# A nanobody against a Streptomyces ALF repeat-containing protein

An aspartate sits on a helix among leucine, tyrosine and valine, a negative charge with greasy neighbours. It belongs to our target, an ALF repeat-containing protein from Streptomyces monomycini, of which this sequence may be one domain.

Target: MAGLLGTGPAIAAESADPGDAARRRSLVLDYWTVGGAGVKAAAEQALTGSDEDVDRFFAEKGSLAYDDNYVVASRMIGAGGPAVREAAKTALKASKRDNPEPLSTFLQDGWQAPLRQDNEVEASKVINFGGYG

Starting nanobody (118 residues): QVQLVESGGGLVQPGGSLRLSCVASGFTVRSYMMNWFRQAPGKEREFVAGVFPPRGTTYYADSVKGRFTVSRDDAKNTVYLQMNSLKPEDTGVYYCKRDGIFFPTSLWGQGTQVTVSS

Modelled complex:
């Protein structure tokens, strides 16, 4: 019940009802616009393919998005400052394919606060040393 | 502190209009899939309309196409549902929901009552 009610317009638009083919492909394009590398590649295959290819994309897009997000967060561990790195580690540890929201929320919005914190720490070092070089 | 607050519901005669508002705080509506659902007494919640990020493509249930319009005002961080040509079967509690792009989420507003009767 709750899971079906929580899926929103994507499931309604993904149906194979008469007259839906153009709407379904418009939705694939919307996913392409926001997706990472794996999602974009699969969306392109679906847009140039059959209705069955579009069905496959809708079934696979979540797993592809998870994989894309995992790669990005892993890179942030390697490249980020201390607060960003710890937040990325936390998001990765909290997330699985069947519970992906901590990772997706982190990459969409949650990275911003730790980045501001890292930037403020760096700015504090400049202020503390900036009076004399 | 992330929340959604719906308003604009009320009692209206058949053929009338209402405009619902969903004000978001703690996140940017432009970045999320924002959806309206409704629930009539004794029935399950059903999808009504939604806005896909960031460009704002709109999607509608067949039962409301041509009568309802969903829109997003990024400056006010608010989503609207303009309901025209209302029918008694449109009666119910209308909920705003923030949804994930690839994954469902659980953030719902508390709902606003719409009653369409003579």
């Amino acid at each position: 019940m709750a899971g079906l009610l929580g899926t929103g317009p994507a499931i309604a638009a993904e149906s194979a009802d008469p007259g839906d083919a153009a709407r379904r492909r418009s939705l694939v394009l919307d996913y392409w616009t926001v997706g990472g590398a794996g999602v974009k590649a699969a969306a392109e295959q679906a847009l140039t393919g059959s209705d069955e290819d579009v069905d496959r994309f809708f079934a696979e897009k979540g797993s592809l998005a998870y994989d894309d997000n995992y790669v990005v967060a892993s890179r942030m561990i390697g490249a980020g400052g201390p607060a960003v790195r710890e937040a990325a580690k936390t998001a990765l540890k909290a997330s699985k394919r069947d519970n992906p929201e901590p990772l997706s929320t982190f990459l969409q919005d949650g990275w911003q606060a730790p980045l501001r914190q890292d930037n403020e720490v760096e700015a504090s070092k400049v202020i503390n040393f900036g009076g004399y070089g | 502190q992330v929340q959604l607050v719906e308003s604009g519901g009320g009692l209206v005669q058949p053929g009338g209009s209402l405009r619902l508002s969903c004000v978001a705080s703690g996140f940017t509506v432009r970045s999320y899939m924002m959806n309206w659902f409704r629930q009539a007494p004794g029935k399950e919640r059903e999808f009504v309309a939604g806005v896909f990020p960031p460009r704002g493509t709109t999607y509608y249930a067949d039962s409301v196409k041509g009568r309802f319009t969903v829109s997003r005002d990024d400056a006010k961080n608010t989503v609207y549902l303009q309901m025209n040509s209302l029918k008694p079967e449109d009666t119910g509690v209308y909920y705003c929901k923030r949804d994930g792009i690839f994954f469902p989420t659980s953030l719902w507003g508390q709902g606003t009552q719409v009653t369409v009767s003579s």

Every structure and binding effect here is a computer prediction, and none has been measured. Numbering runs sequentially along each chain, not by an antibody scheme.

That aspartate is D30. At the start, it forms a salt bridge with the binder's R55 and hydrogen bonds with T57 and Y59, all in CDR2. CDR3 lies against the target's helices, and the binder's M33, N35 and F47 gather around target P9. Mutations always refer to the binder, and each candidate is built on and compared with the current lead, initially the starting nanobody.

## P54Y+Y59F+I101L

Q: What do two mutations in CDR2 and one in CDR3 do together?

A: This candidate is predicted to bind more tightly and becomes the current lead. Y54 rests against target T33 and V34, which proline only grazed. F59 gives up the hydrogen bond to target D30 and contact with L27, and lies along A12, A13 and A16. L101 still meets target Y31 and V34. The pose also shifts, so better nonpolar contact is a plausible cause, but no single mutation can take the credit.

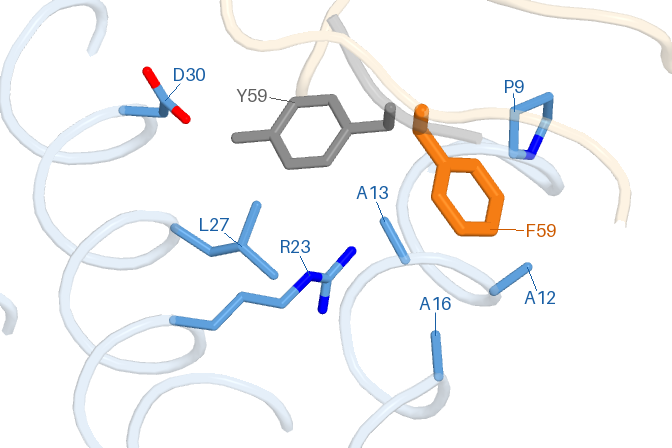
Y59F near target A12, A13, A16 and D30, with the old side chain gray, the new one orange and target residues blue. Only one of the repeated predictions is pictured each time, with dashes for its possible hydrogen bonds; only those that persist from model to model count as bonds in the text.

## Y32W

Q: What if this CDR1 ring grows?

A: Predicted binding tightens, and Y32W is carried forward into the current lead. Tryptophan leans on target Q108 as tyrosine did, while binder L101 gains contact with target D30. The broader ring may cover the glutamine better, though the contacts barely explain the gain.

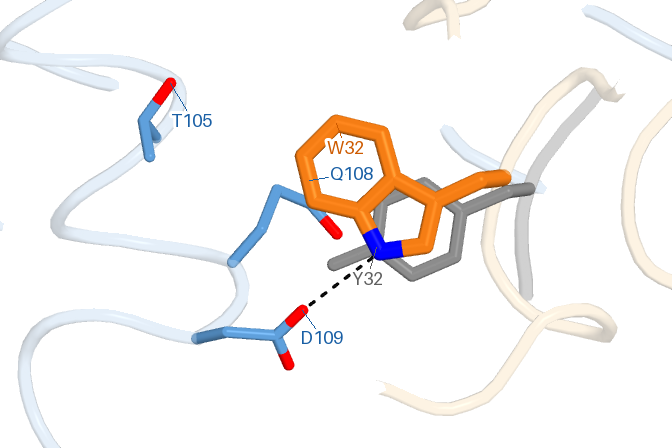
Y32W beside target T105, Q108 and D109.

## F59Y

Q: What happens when position 59 gets its hydroxyl back?

A: The candidate is predicted to bind far more weakly. Tyrosine keeps target A13 but loses A12 and A16, without recovering its bond to D30. Binder P53 and Y54 lose contacts too. In this pose, the alanine patch probably offers a hydroxyl no good partner.

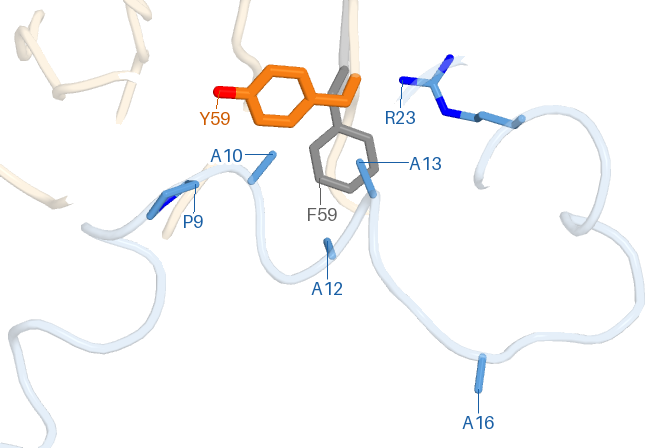
F59Y beside target A12, A13 and A16.

## F103K

Q: How does lysine compare with this CDR3 phenylalanine?

A: Much weaker binding is predicted. Phenylalanine nestles among target A65, Y66, P100 and S104, whereas lysine leaves them and only brushes T7 and Q108. A flexible, charged chain seems ill suited to that largely nonpolar surface.

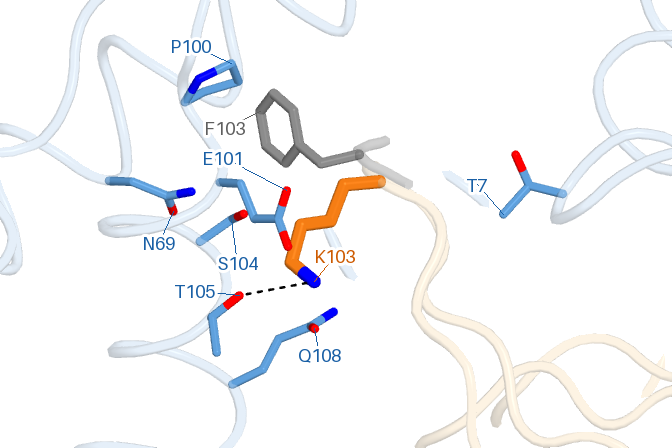
F103K with target T7, P100, S104 and Q108.

## W32F+F52L+D99S

Q: What comes of a smaller side chain in each CDR?

A: Predicted binding falls steeply, and no reliable pose emerges. In the current lead, W32 meets target Q108, F52 covers L27 and D30, and D99 touches T7. Trimming them may remove too much support, but their effects cannot be separated.

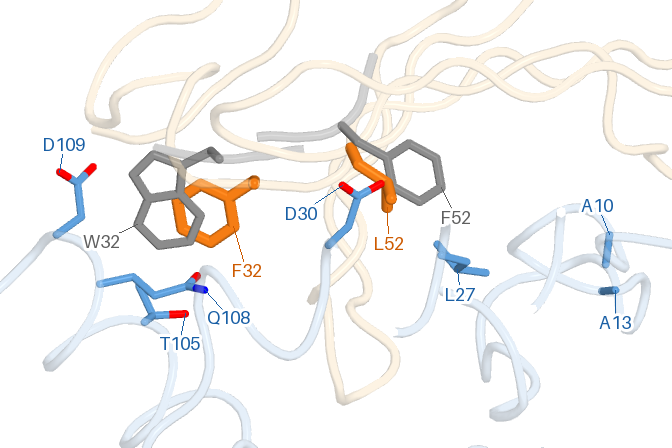
F52L and W32F with target L27, D30 and Q108.

## R55N+F102W+T105K

Q: What if CDR2 loses a positive charge while CDR3 gains one, plus a larger ring?

A: This combination is expected to bind far more weakly. R55 bridged to target D30, touched L29 and hydrogen-bonded to the S26 backbone; asparagine offers only a hydrogen bond to D30. W102 keeps phenylalanine's partners, and K105 forms a salt bridge with target E101. The pose shifts, and the new bridge apparently cannot offset the losses.

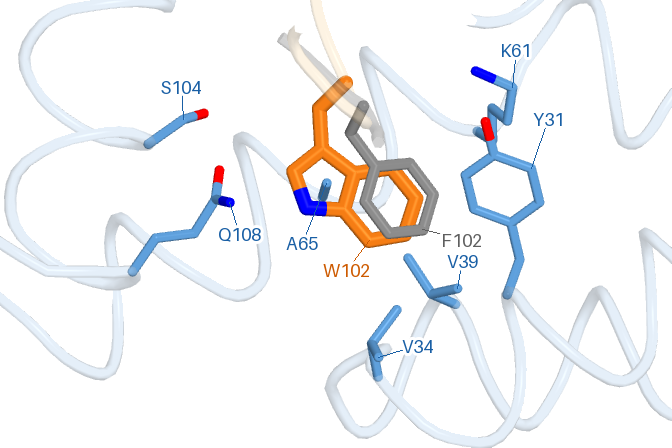
F102W among target Y31, V34, V39, K61 and A65.

## T105I

Q: What does isoleucine do at a CDR3 position with no steady contact?

A: It is predicted to weaken binding greatly. I105 reaches target E101 and S104, but binder M33 loses target A10, and F59 loses A12 and A16. A greasy contact with polar residues may be a poor trade for the alanine patch.

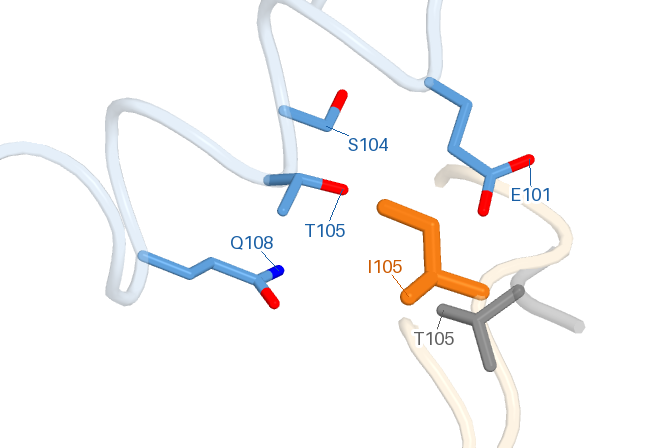
Binder mutation T105I near target E101 and S104.

## S31N

Q: And a longer polar side chain in CDR1?

A: The prediction is weaker binding. Serine had no regular partner, while N31 makes a hydrogen bond to target Q108 involving backbone. Binder W32 also gains contacts, yet F59 again parts from target A12 and A16. A gain at one edge may pull the other out of place.

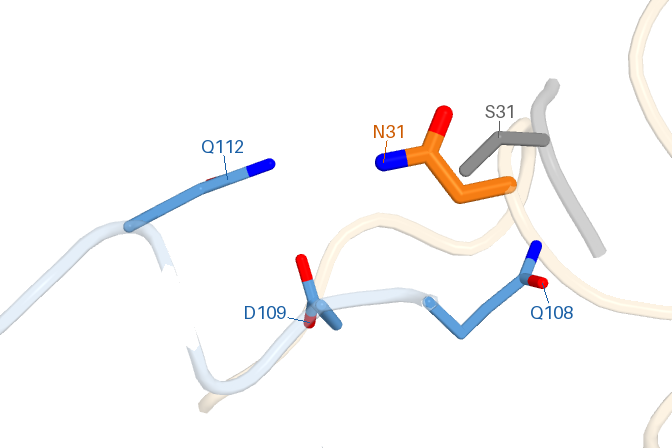
S31N near target Q108, D109 and Q112.

## G100K

Q: What happens when this CDR3 glycine acquires a side chain?

A: The candidate binds far more weakly in the model. Glycine made a backbone hydrogen bond with target T7; lysine lies against S104 and Q108 instead. Binder L101 and F59 both shed contacts. The loop may need glycine's compactness or backbone freedom.

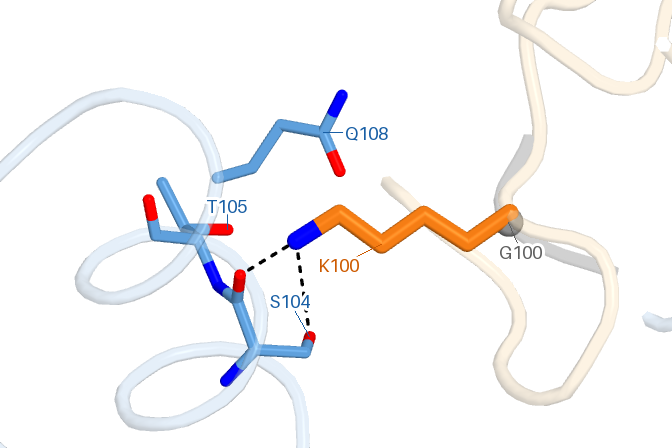
G100K beside target S104, T105 and Q108.

## F102Y+F103L+P104Y

Q: How does CDR3 respond to three adjacent mutations?

A: Binding is predicted to be much weaker, with no dependable placement on the target. The current lead tucks F102 among target Y31, V34, G35, V39, K61 and A65, with F103 alongside and P104 skimming G6 and T7. An added hydroxyl, a lost ring or an altered backbone could each contribute.

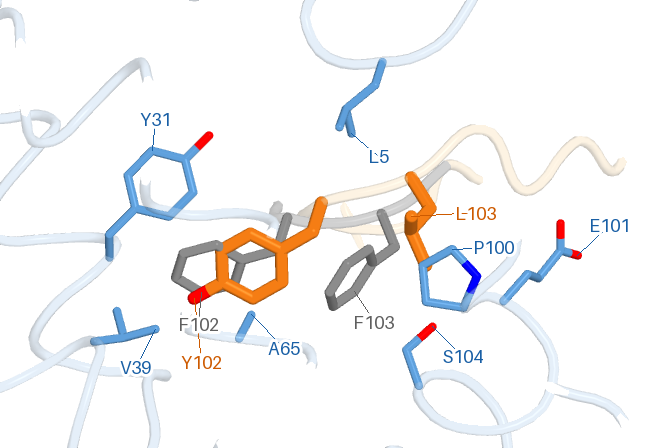
F102Y and F103L with target Y31, V39, A65 and P100.

## S31K+R98Y+T105S

Q: What about three positions at the fringe of the interface?

A: These mutations are predicted to weaken binding. R98 only grazed target D109, and none of the new side chains finds a steady partner. Still, binder G100 loses its bond to target T7, L101 loses D30, and F103 loses A65. Fringe residues may help hold CDR3 in shape.

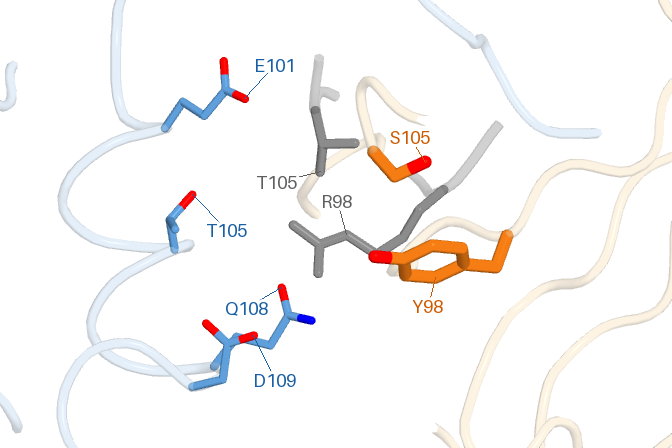
R98Y and T105S near target E101, Q108 and D109.

## Y54R+F102V+F103Q

Q: What follows when three aromatic rings are replaced?

A: Far weaker binding is expected, and the model cannot settle on a complex. Y54 covered target T33 and V34, while F102 and F103 spanned the surface from Y31 to P100. Charged, small and polar replacements presumably cover it poorly, though their shares are unknown.

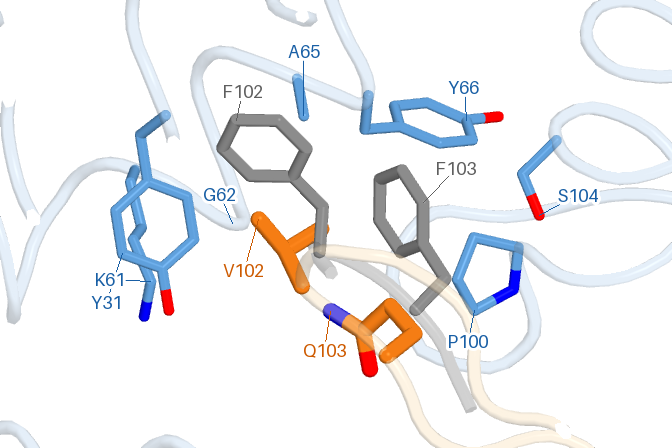
F102V and F103Q with target Y31, A65, Y66 and P100.

## F27Y+R55K+F103I

Q: How do substitutions that keep charge or hydrophobicity fare?

A: This set is predicted to bind much more weakly. In a shifted pose, Y27 just reaches target D109, K55 has no lasting contact, and I103 retains only target P100. Charge alone may not replace arginine's reach and hydrogen bonding, nor greasiness a flat ring, but neither is tested alone here.

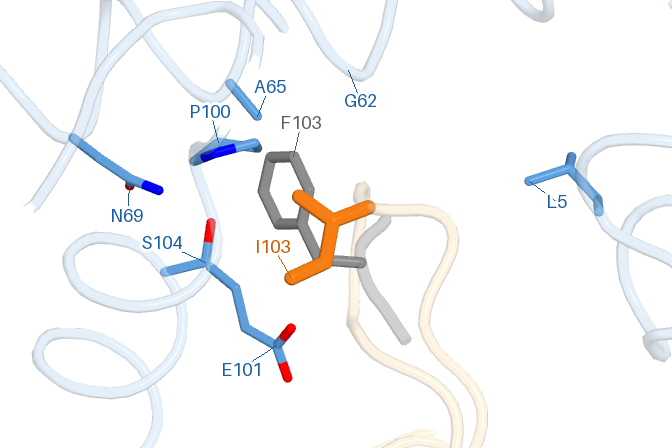
F103I with target A65, P100 and S104.

## F102V

Q: What does valine at 102 do by itself?

A: Predicted binding drops sharply, leaving no trustworthy pose. This isolates the position: valine is hydrophobic too, but probably too short to span the space from target Y31 and V34 to K61 and A65.

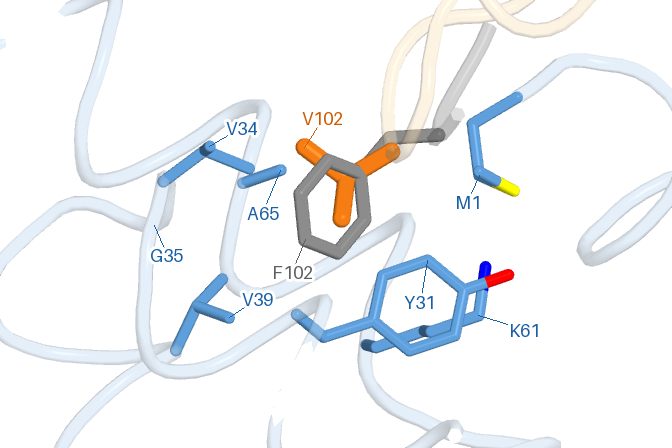
F102V among target Y31, V34, V39, K61 and A65.

## S106E

Q: What does a negative charge do late in CDR3?

A: The candidate is expected to bind far more weakly. Serine had no steady contact, whereas glutamate comes just within reach of target E101. Binder P53, Y54 and F59 lose contacts with target V34, T33 and A12, respectively. Repulsion between the glutamates may unsettle the fit.

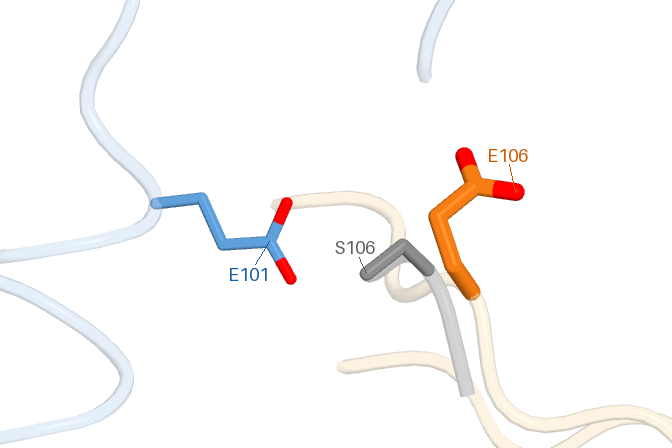
S106E near target E101.

## T57G+F59V+F103L

Q: What if two CDR2 residues and one in CDR3 shrink?

A: The model predicts much weaker binding. G57 still bonds to target D30, now through backbone. V59 touches target A13 and L27 but misses A12 and A16, and L103 keeps only S104. The pose shifts and CDR3 loses contacts with target T7, suggesting that the smaller residues together seat the binder less well.

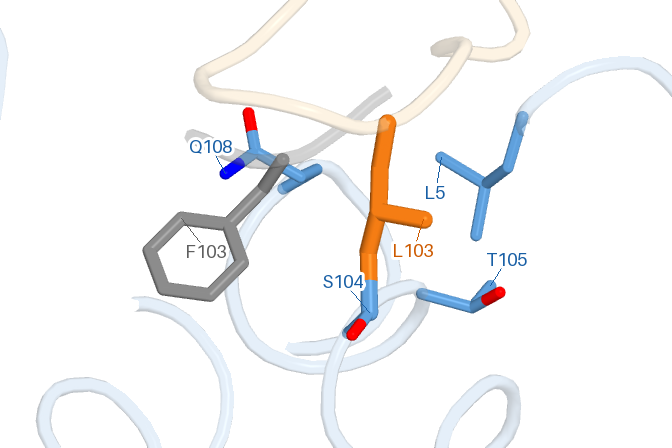
F103L near target L5, S104 and Q108, with the old binder laid onto the new pose.

## F103T

Q: How does a small polar residue do at 103?

A: It is predicted to bind far more weakly. Threonine hydrogen-bonds to target S104 but abandons A65, Y66 and P100, and binder D99 and G100 release target T7. A hydrogen bond seems poor compensation for the ring's broad contact.

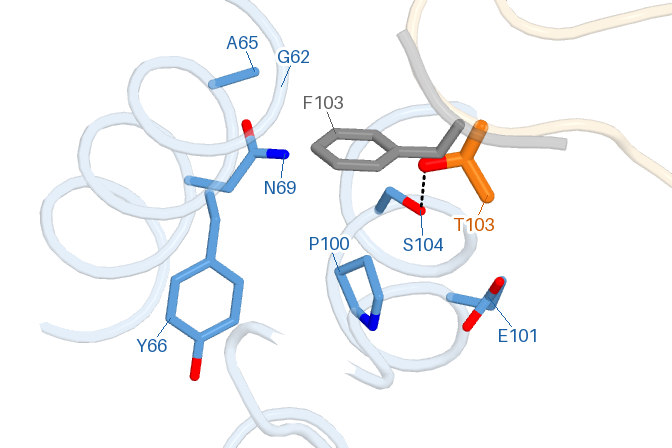
F103T with target A65, Y66, P100 and S104.

## Y54P+F103T+P104T

Q: What if proline returns to 54 and CDR3 takes two threonines?

A: Predicted binding is again far weaker. P54 barely reaches target V34, T103 hydrogen-bonds to E101, and T104 grazes it. As the pose shifts, binder R55 loses target S26 and L29. F103T was damaging alone, so it could account for much of this.

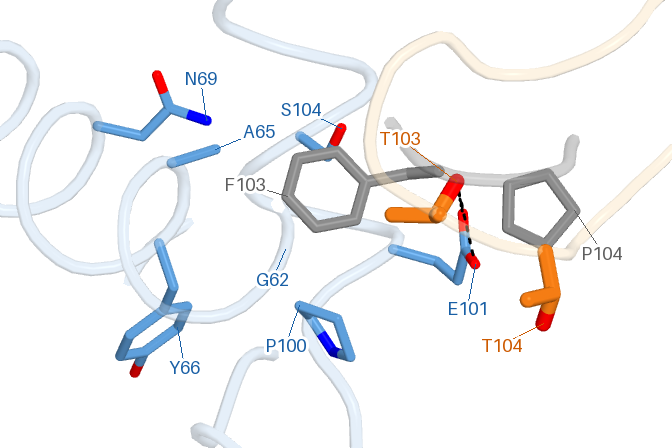
F103T and P104T with target A65, Y66, P100 and E101.

## What this target wants

The best design overall carries Y32W+P54Y+Y59F+I101L. It is predicted to bind more tightly than the start, with moderate confidence in the modelled interface.

Final nanobody: QVQLVESGGGLVQPGGSLRLSCVASGFTVRSWMMNWFRQAPGKEREFVAGVFPYRGTTFYADSVKGRFTVSRDDAKNTVYLQMNSLKPEDTGVYYCKRDGLFFPTSLWGQGTQVTVSS

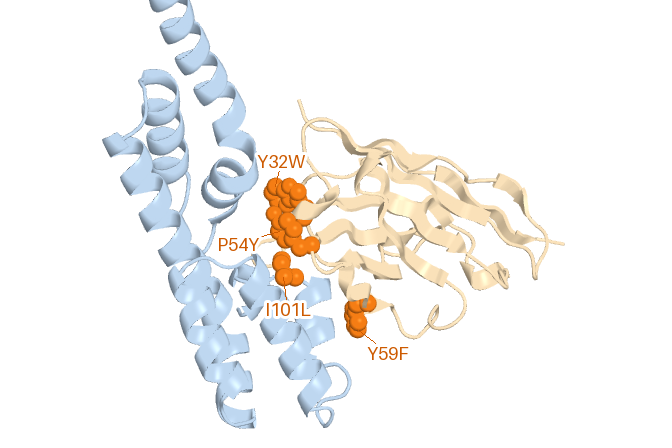
The final complex, with the target pale blue, the binder pale orange and side chains that differ from the start as orange spheres.

The predictions favor aromatic rings across the target's helices. Single mutations support phenylalanine at binder 102, against target Y31, V34 and V39; at 103, against A65, Y66 and P100; and at 59, along A12, A13 and A16. They also favor tryptophan at 32, beside target Q108, and glycine at 100, bonded to target T7.

The evidence is less direct for binder Y54 and L101 around target V34, and for F52, R55 and T57 around target D30, since these change only in combinations. The binder's M33, N35 and F47 stay around target P9 and are untested.

The predictions argue against small or polar replacements for the CDR3 rings, a hydroxyl at 59 in this pose, and negative charge near target E101. They also discourage longer side chains at binder 31, 105 and 106, where new contacts at the rim repeatedly come with losses on the target's alanine patch.